# Editing a nanobody against an amino acid ABC transporter ATP-binding protein

The starting design is a 122-residue nanobody that meets its target, a bacterial amino acid ABC transporter ATP-binding protein, mainly through the CDR2 and CDR3 loops. All structures and binding effects here are computed predictions, not laboratory measurements.

Target: MSAISTDLVTVRGVRKRFGAREVLRDIDLNVSSGSITVILGTNGAGKTTLLRILGLLERADEGTVIYDGIVPSVSTVTYGASTASPAQDKRYLPLRRQMLLAFQHPAIFSGSVLSNVTYGLELRGISRADAEERSMAALRDAGIAERAHQHASSLSGGEAARLSVARALALQPPLLLLDEPSASLDPYGTKLLEDLLLHMRDDLGMTAVVVTQDIFEARRVADQVAFLHEGRIIEQAPRDTFFSHPRDDRTRRFVAGELLV

Starting design: EVQLVESGGGLVQPGRSLTLSCAASGFTVSGRTVGWYRQAPGKQRELVAAIEPNVYNYADSVKGRFTISRDNAKNSIYLQMNSLRPEDTALYYCALAEKFSRELDESNFDYWGQGTQVTVSS

Predicted complex (target, then binder):
Amino acid sequence: MSAISTDLVTVRGVRKRFGAREVLRDIDLNVSSGSITVILGTNGAGKTTLLRILGLLERADEGTVIYDGIVPSVSTVTYGASTASPAQDKRYLPLRRQMLLAFQHPAIFSGSVLSNVTYGLELRGISRADAEERSMAALRDAGIAERAHQHASSLSGGEAARLSVARALALQPPLLLLDEPSASLDPYGTKLLEDLLLHMRDDLGMTAVVVTQDIFEARRVADQVAFLHEGRIIEQAPRDTFFSHPRDDRTRRFVAGELLV
Amino acid sequence: EVQLVESGGGLVQPGRSLTLSCAASGFTVSGRTVGWYRQAPGKQRELVAAIEPNVYNYADSVKGRFTISRDNAKNSIYLQMNSLRPEDTALYYCALAEKFSRELDESNFDYWGQGTQVTVSS
């Protein structure tokens, strides 16, 4: 039987410094296709920086990121001391357009809720009729379709989070990168978002990387968990192994709720 | 009625290139898992490449040499085969899955073409 690669993204030896502060210190990470990979860590551990590098919005100082399966050919981005930002490098635009990075506070534009979803599809050349059809389906799946024709400014915080999920559902990118997606949600909103993440993985075959400090969210949704501490991935393991049989003492202490020093 | 019609096969010399096409009718390829399989004489049919539904997958034996693509406007699937080798000789099938499945198992593909022969020989 021929082998098919299951790693959509492979990170090797990534380092990142801002001035004197080394934020990422030799990152290795594997992201399996069709999985939810959760990167756990406290604020300041480097989570957002790592996501931005994965999304080609921030350059690393050293290392390699391999994208395999996002576009028809394998794309390898190799960083050195003089490497320009990939955000401005047109060679990576086709790759970057296959990823959706969603930050904690989504941008909401003037106009209807529906237009806030169709916008991204129309920018990608999809006809208005097709964009509206896909967007209405996404709004139904996100549980906000009844708001479709109302002004987006009227959405509550929880409804704005659902709008962010509807955008992902409508675009269906091969790779979804989520930065603290539940941080501003109440428990009901968090459960709804988590159920939608599972739906996207199980029914739509999407791959997601979620950064969070919420251990319980990782227990509920992750296939793989990586612990990021002081700029390093301490360990990465399948969810059940990560929580039940951590290999590193720092992981065990973090999972137990202990403060690491 | 769903039909998948492959074309573009033939006899080629090692090191040359060939492009296979698969025209689908009766069912859209957009948003679906699509793939190319091949079967050499006396061997089991094996996966060559797939798009699932938006992630590209290749067998190790063809990775870097073959490229799968999809044209939603023409409702067609393509396989660009570069640097062909004698071991690539096989009957190549286009396949389409009606529903998403996490595994690229042959049984998860609902519609199959009749195949197009590729022969790589000196």

Numbering runs sequentially along each chain, with no antibody scheme. The binder's CDR2 stretch from Asn54 to Tyr58 lies across target Ile4, Leu8, the Gly69 to Pro72 loop, Gln172 and Pro174. In CDR3, Phe100 and Arg102 sit by the target helix carrying Asp202. From the framework, Leu47 touches target Ile4, and Lys63 forms a salt bridge with target Asp68.

Each candidate is built from the best design so far, the incumbent, and compared with it.

## Tyr56Met

Problem: Does Tyr56Met strengthen the binder's hold on the target?

Solution: No, predicted binding gets weaker. Binder Tyr56 lies along target Gly69, Ile70, Val71 and Pro72, sharing a main-chain hydrogen bond with Gly69. With methionine, the binder cannot be placed reliably. A flexible chain may be a poor substitute for a broad ring against this loop. The starting design stays.

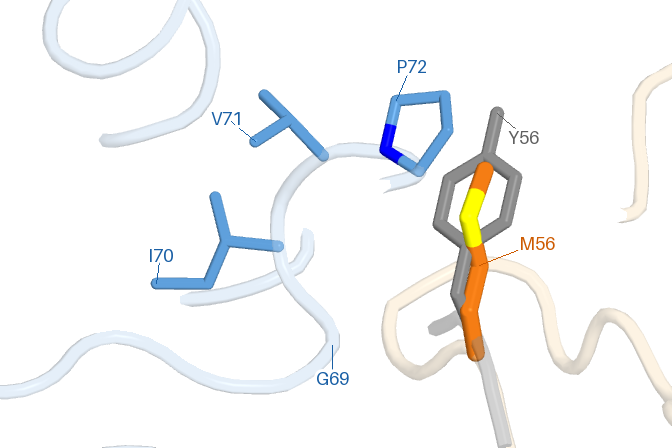
Tyr56Met laid onto the earlier pose beside target Gly69 to Pro72, with the old side chain gray, the new one orange and target residues blue. These views use one predicted model apiece and draw its polar contacts as dashes; the text follows the consensus of the predictions, so the two can differ.

## Gly31Arg/Phe100Tyr

Problem: Does Gly31Arg/Phe100Tyr improve binding to the target?

Solution: Yes, predicted binding improves greatly. In CDR1, Gly31 has no lasting contact, whereas Arg31 rests against target Arg134. Both are positive, but arginines can stack their flat ends. In CDR3, Tyr100 keeps phenylalanine's contacts with target Asp202, Asp203 and Gly205 and adds Leu204. Either edit or both could be responsible, and both are carried forward.

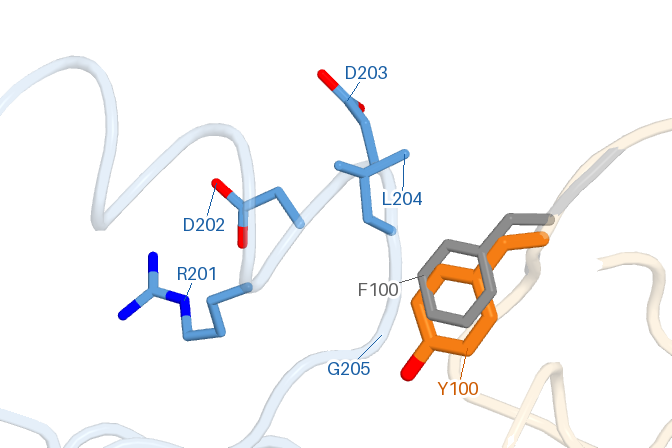
Phe100Tyr beside target Arg201 to Gly205.

## Arg31Val/Val55Gln

Problem: Is Arg31Val/Val55Gln a gain, a loss or neutral for binding?

Solution: A large predicted loss. In the incumbent, Arg31 reaches target Arg134, and Val55 in CDR2 nestles against target Leu8 and Gly69. The candidate has no dependable placement. It shortens one side chain and puts a polar amide beside a hydrophobic leucine, but these effects cannot be separated. Neither edit is kept.

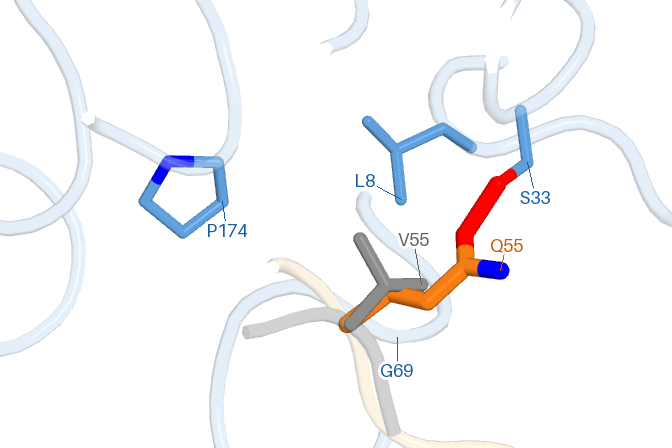
Val55Gln among target Leu8, Ser33, Gly69 and Pro174.

## Asn54Trp/Tyr58Phe

Problem: Should Asn54Trp/Tyr58Phe be considered a gain-of-binding variant?

Solution: No, it is predicted to bind far less well. In CDR2, Asn54 hydrogen-bonds to the target backbone at Gln172, and Tyr58 does so at Pro72. The edits exchange a small amide for a bulky ring and remove a hydroxyl. Either might undo a bond, though the modelled complex is too uncertain to tell. The incumbent stands.

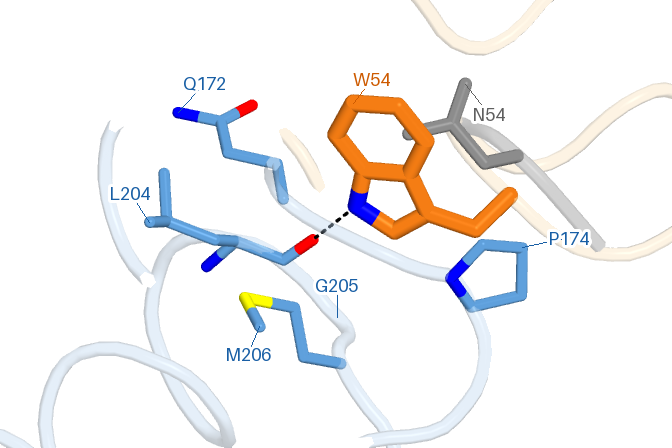
Asn54Trp near target Gln172, Pro174 and Leu204 to Met206.

## Tyr56Leu

Problem: Does Tyr56Leu strengthen how the binder holds the target?

Solution: No, computed binding gets much weaker, and the edit is dropped. Binder Tyr56 covers the target loop from Gly69 to Pro72, while the leucine candidate finds no convincing position. Together with methionine, this suggests that hydrophobicity alone is insufficient here.

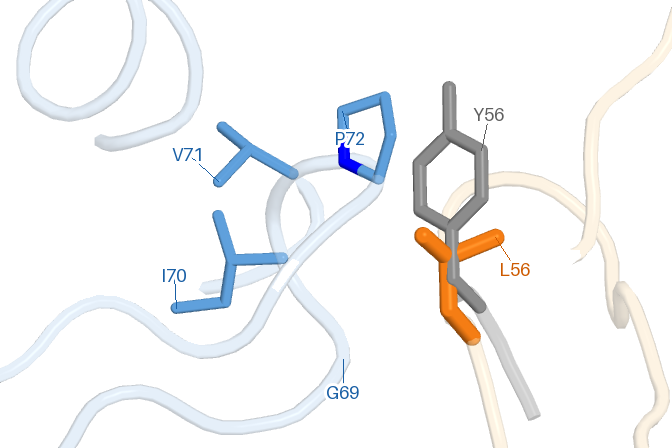
Tyr56Leu beside target Gly69, Ile70, Val71 and Pro72.

## Ser30Asp

Problem: Does Ser30Asp improve binding?

Solution: Yes, predicted binding improves. Ser30 in CDR1 makes no consistent contact, while Asp30 just grazes target Arg134. A negative charge plausibly suits a spot where that arginine meets the binder's Arg31, although so light a contact is thin evidence. Asp30 joins the incumbent.

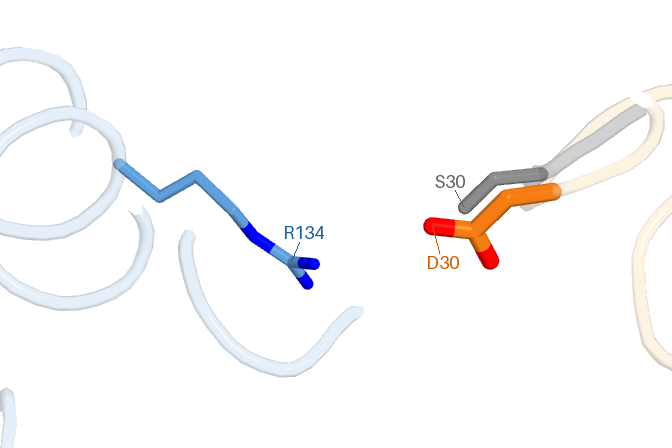
Ser30Asp near target Arg134.

## Arg102Pro

Problem: Which label fits Arg102Pro: gain, loss or neutral?

Solution: Loss, by a wide predicted margin. Arg102 in CDR3 hydrogen-bonds to the backbone of target Gly34, forms a salt bridge with target Asp202 and leans on the like-charged Arg201 beside it. Proline offers neither charge nor hydrogen-bond donors, and it may distort the loop. No trustworthy arrangement emerges, and arginine stays.

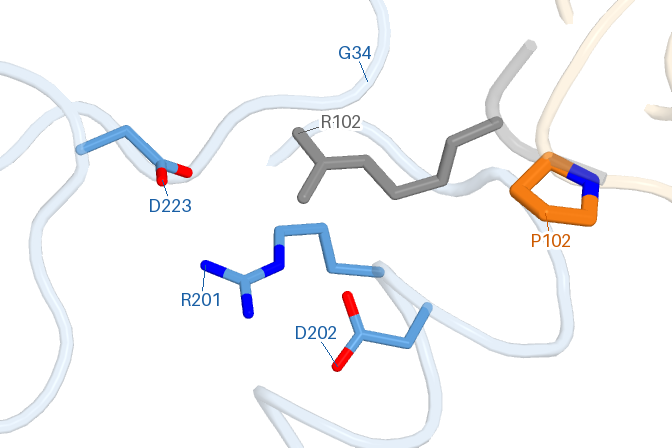
Arg102Pro laid onto the earlier pose, with target Gly34, Arg201, Asp202 and Asp223.

## Val55Ala

Problem: Does Val55Ala count as a gain-of-binding variant?

Solution: No, it loses heavily in predicted binding. The incumbent's Val55 fits against target Leu8, Gly69 and Pro174. With alanine, the binder's position becomes uncertain, perhaps because a lone methyl group cannot fill this largely nonpolar space. Valine is retained.

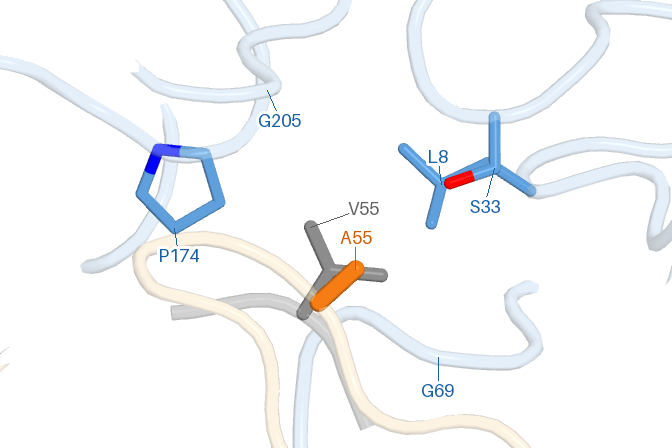
Val55Ala among target Leu8, Ser33, Gly69, Pro174 and Gly205.

## Arg31Lys

Problem: Does Arg31Lys tighten the binder's hold?

Solution: No, modelled binding gets weaker. Binder Lys31 remains near the positive charge of target Arg134 but no longer rests against it, touching target Gln172 instead. Lysine seems to keep the repulsion while giving up the packing that arginine's flat end allows. The incumbent keeps Arg31.

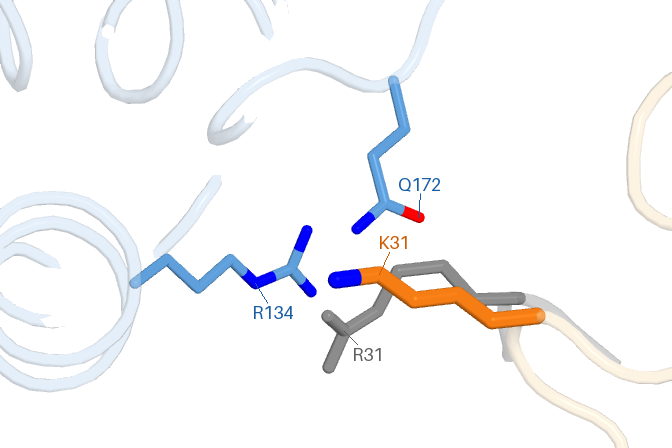
Arg31Lys with target Arg134 and Gln172.

## Glu52Asn

Problem: Does Glu52Asn improve binding to the target?

Solution: Yes, binding is predicted to improve. Glu52 in CDR2 only brushes target Gly205, and Asn52 has no regular partner, so local contacts do not explain the result. Removing a negative charge may help near the acidic target Asp202 and Asp203.

Elsewhere, binder Asp30 gains a salt bridge with target Arg134. Binder Arg102 leaves target Arg201 and Asp202, settles against Gly34 and adds a hydrogen bond to the backbone of Ser33. Asn52 is carried forward.

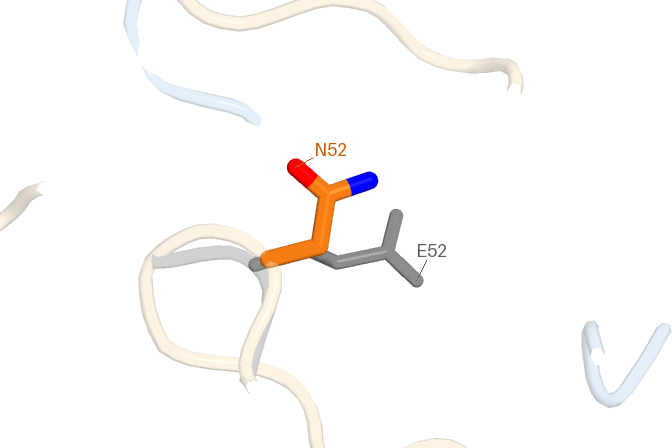
Glu52Asn, with no target residue close enough to be drawn.

## Arg102Leu

Problem: Is Arg102Leu a gain, a loss or neutral?

Solution: A large loss in computed binding. The incumbent's Arg102 hydrogen-bonds to the backbone of target Ser33 and Gly34, whereas leucine merely skims them. As with proline, the likely problem is a side chain with no donors to offer. The edit is discarded.

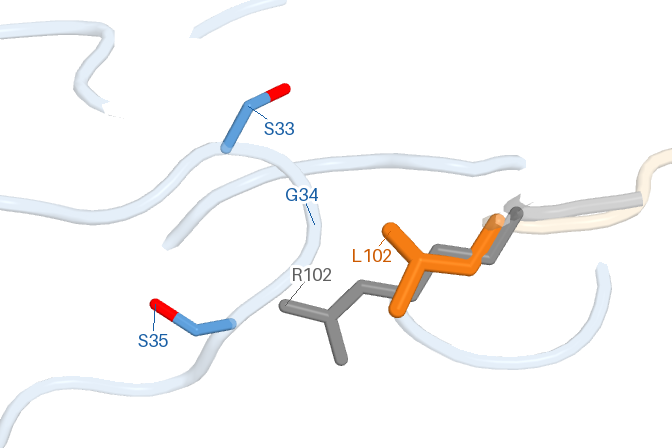
Arg102Leu beside target Ser33, Gly34 and Ser35.

## Asn54Ile

Problem: Should Asn54Ile be considered a gain-of-binding variant?

Solution: No, it is predicted to lose binding. Binder Ile54 still touches target Pro174 but lacks asparagine's hydrogen bond to the Gln172 backbone. Binder Asp30 also loses its salt bridge, while binder Asp60 gains packing and a main-chain hydrogen bond with target Ala3. The new contacts apparently do not compensate, and Asn54 stays.

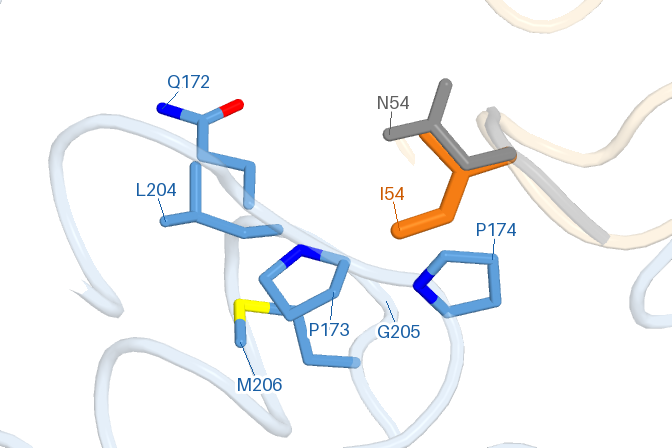
Asn54Ile near target Gln172 to Pro174 and Leu204 to Met206.

## Asp30Trp/Tyr58Ile

Problem: Does Asp30Trp/Tyr58Ile strengthen the hold on the target?

Solution: No, predicted binding gets far weaker. Binder Trp30 lies against target Arg134 but cannot form aspartate's salt bridge. Binder Ile58 loses tyrosine's hydrogen bond to target Pro72 and makes only glancing contact there and at Ile4.

Meanwhile, binder Asn54 slips off target Pro174, and binder Arg31 picks up target Gln172 and a hydrogen bond to the Ala170 backbone. The lost polar contacts are a plausible cause, but neither edit is tested alone. The incumbent stands.

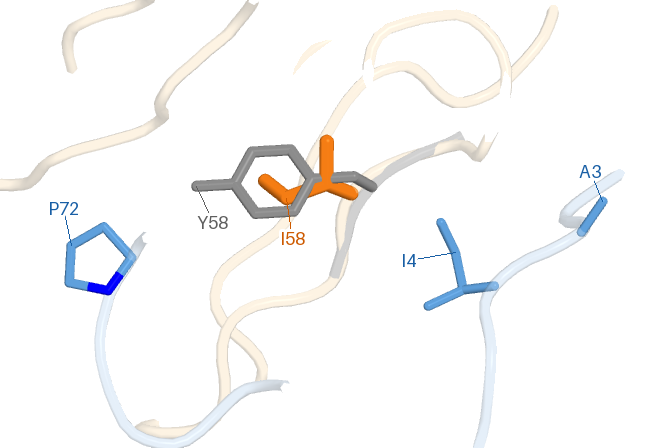
Tyr58Ile near target Ala3, Ile4 and Pro72.

## Tyr56Ser

Problem: Does Tyr56Ser improve binding?

Solution: No, it makes predicted binding much worse. Binder Ser56 preserves the main-chain hydrogen bond with target Gly69 but loses the packing along Gly69 to Pro72. The binder also gives up Asp30's salt bridge, Tyr58's hydrogen bond and Pro53's contact with target Leu204. The ring may therefore help seat the wider interface. Tyrosine is kept.

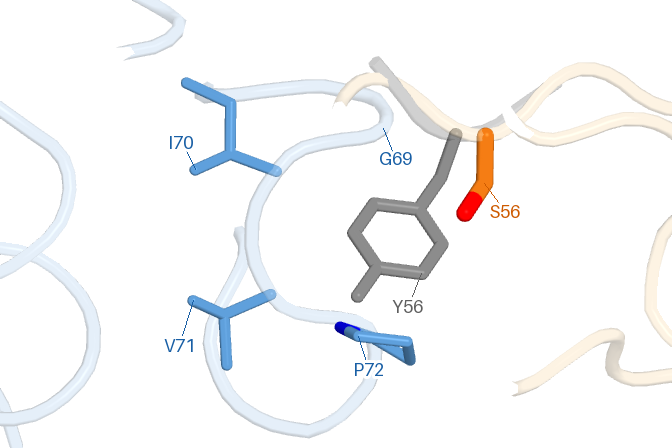
Tyr56Ser beside target Gly69 to Pro72.

## The design with Ser30Asp/Gly31Arg/Glu52Asn/Phe100Tyr

This incumbent is the best design overall. It is predicted to bind far better than the start, and its interface is modelled with confidence.

Final design: EVQLVESGGGLVQPGRSLTLSCAASGFTVDRRTVGWYRQAPGKQRELVAAINPNVYNYADSVKGRFTISRDNAKNSIYLQMNSLRPEDTALYYCALAEKYSRELDESNFDYWGQGTQVTVSS

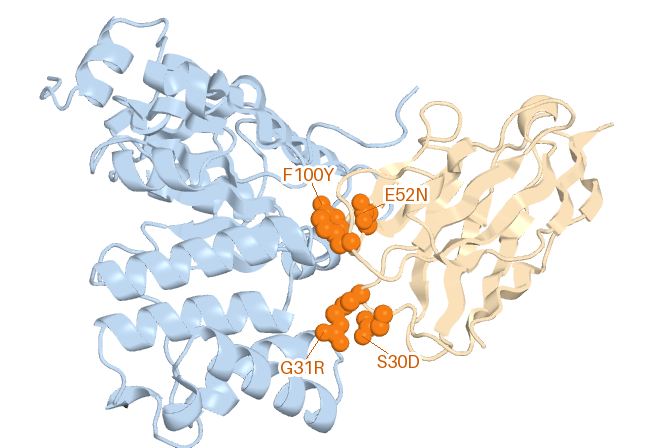
The whole final complex, with the target pale blue, the binder pale orange and side chains that differ from the start as orange spheres.

## What this target wants from a binder

The predictions favor keeping the core of CDR2: Tyr56's aromatic ring along target Gly69 to Pro72, Val55's nonpolar bulk by target Leu8 and Pro174, and Asn54's amide bonded to the backbone of target Gln172. Binder Tyr58 also reaches the target backbone, though it is edited only in pairs.

Around that core, they favor Arg102 as a hydrogen-bond donor to target Ser33 and Gly34, acidic Asp30 with Arg31 facing target Arg134, and neutral asparagine over glutamate at binder position 52. Tyr100 covers the end of the target helix at Asp202 and Asp203, but its benefit is never separated from Arg31's.

The predictions argue against non-aromatic replacements at binder position 56, shrinking position 55, lysine in place of Arg31, and exchanging the hydrogen-bonding side chains at 54 and 102 for nonpolar ones.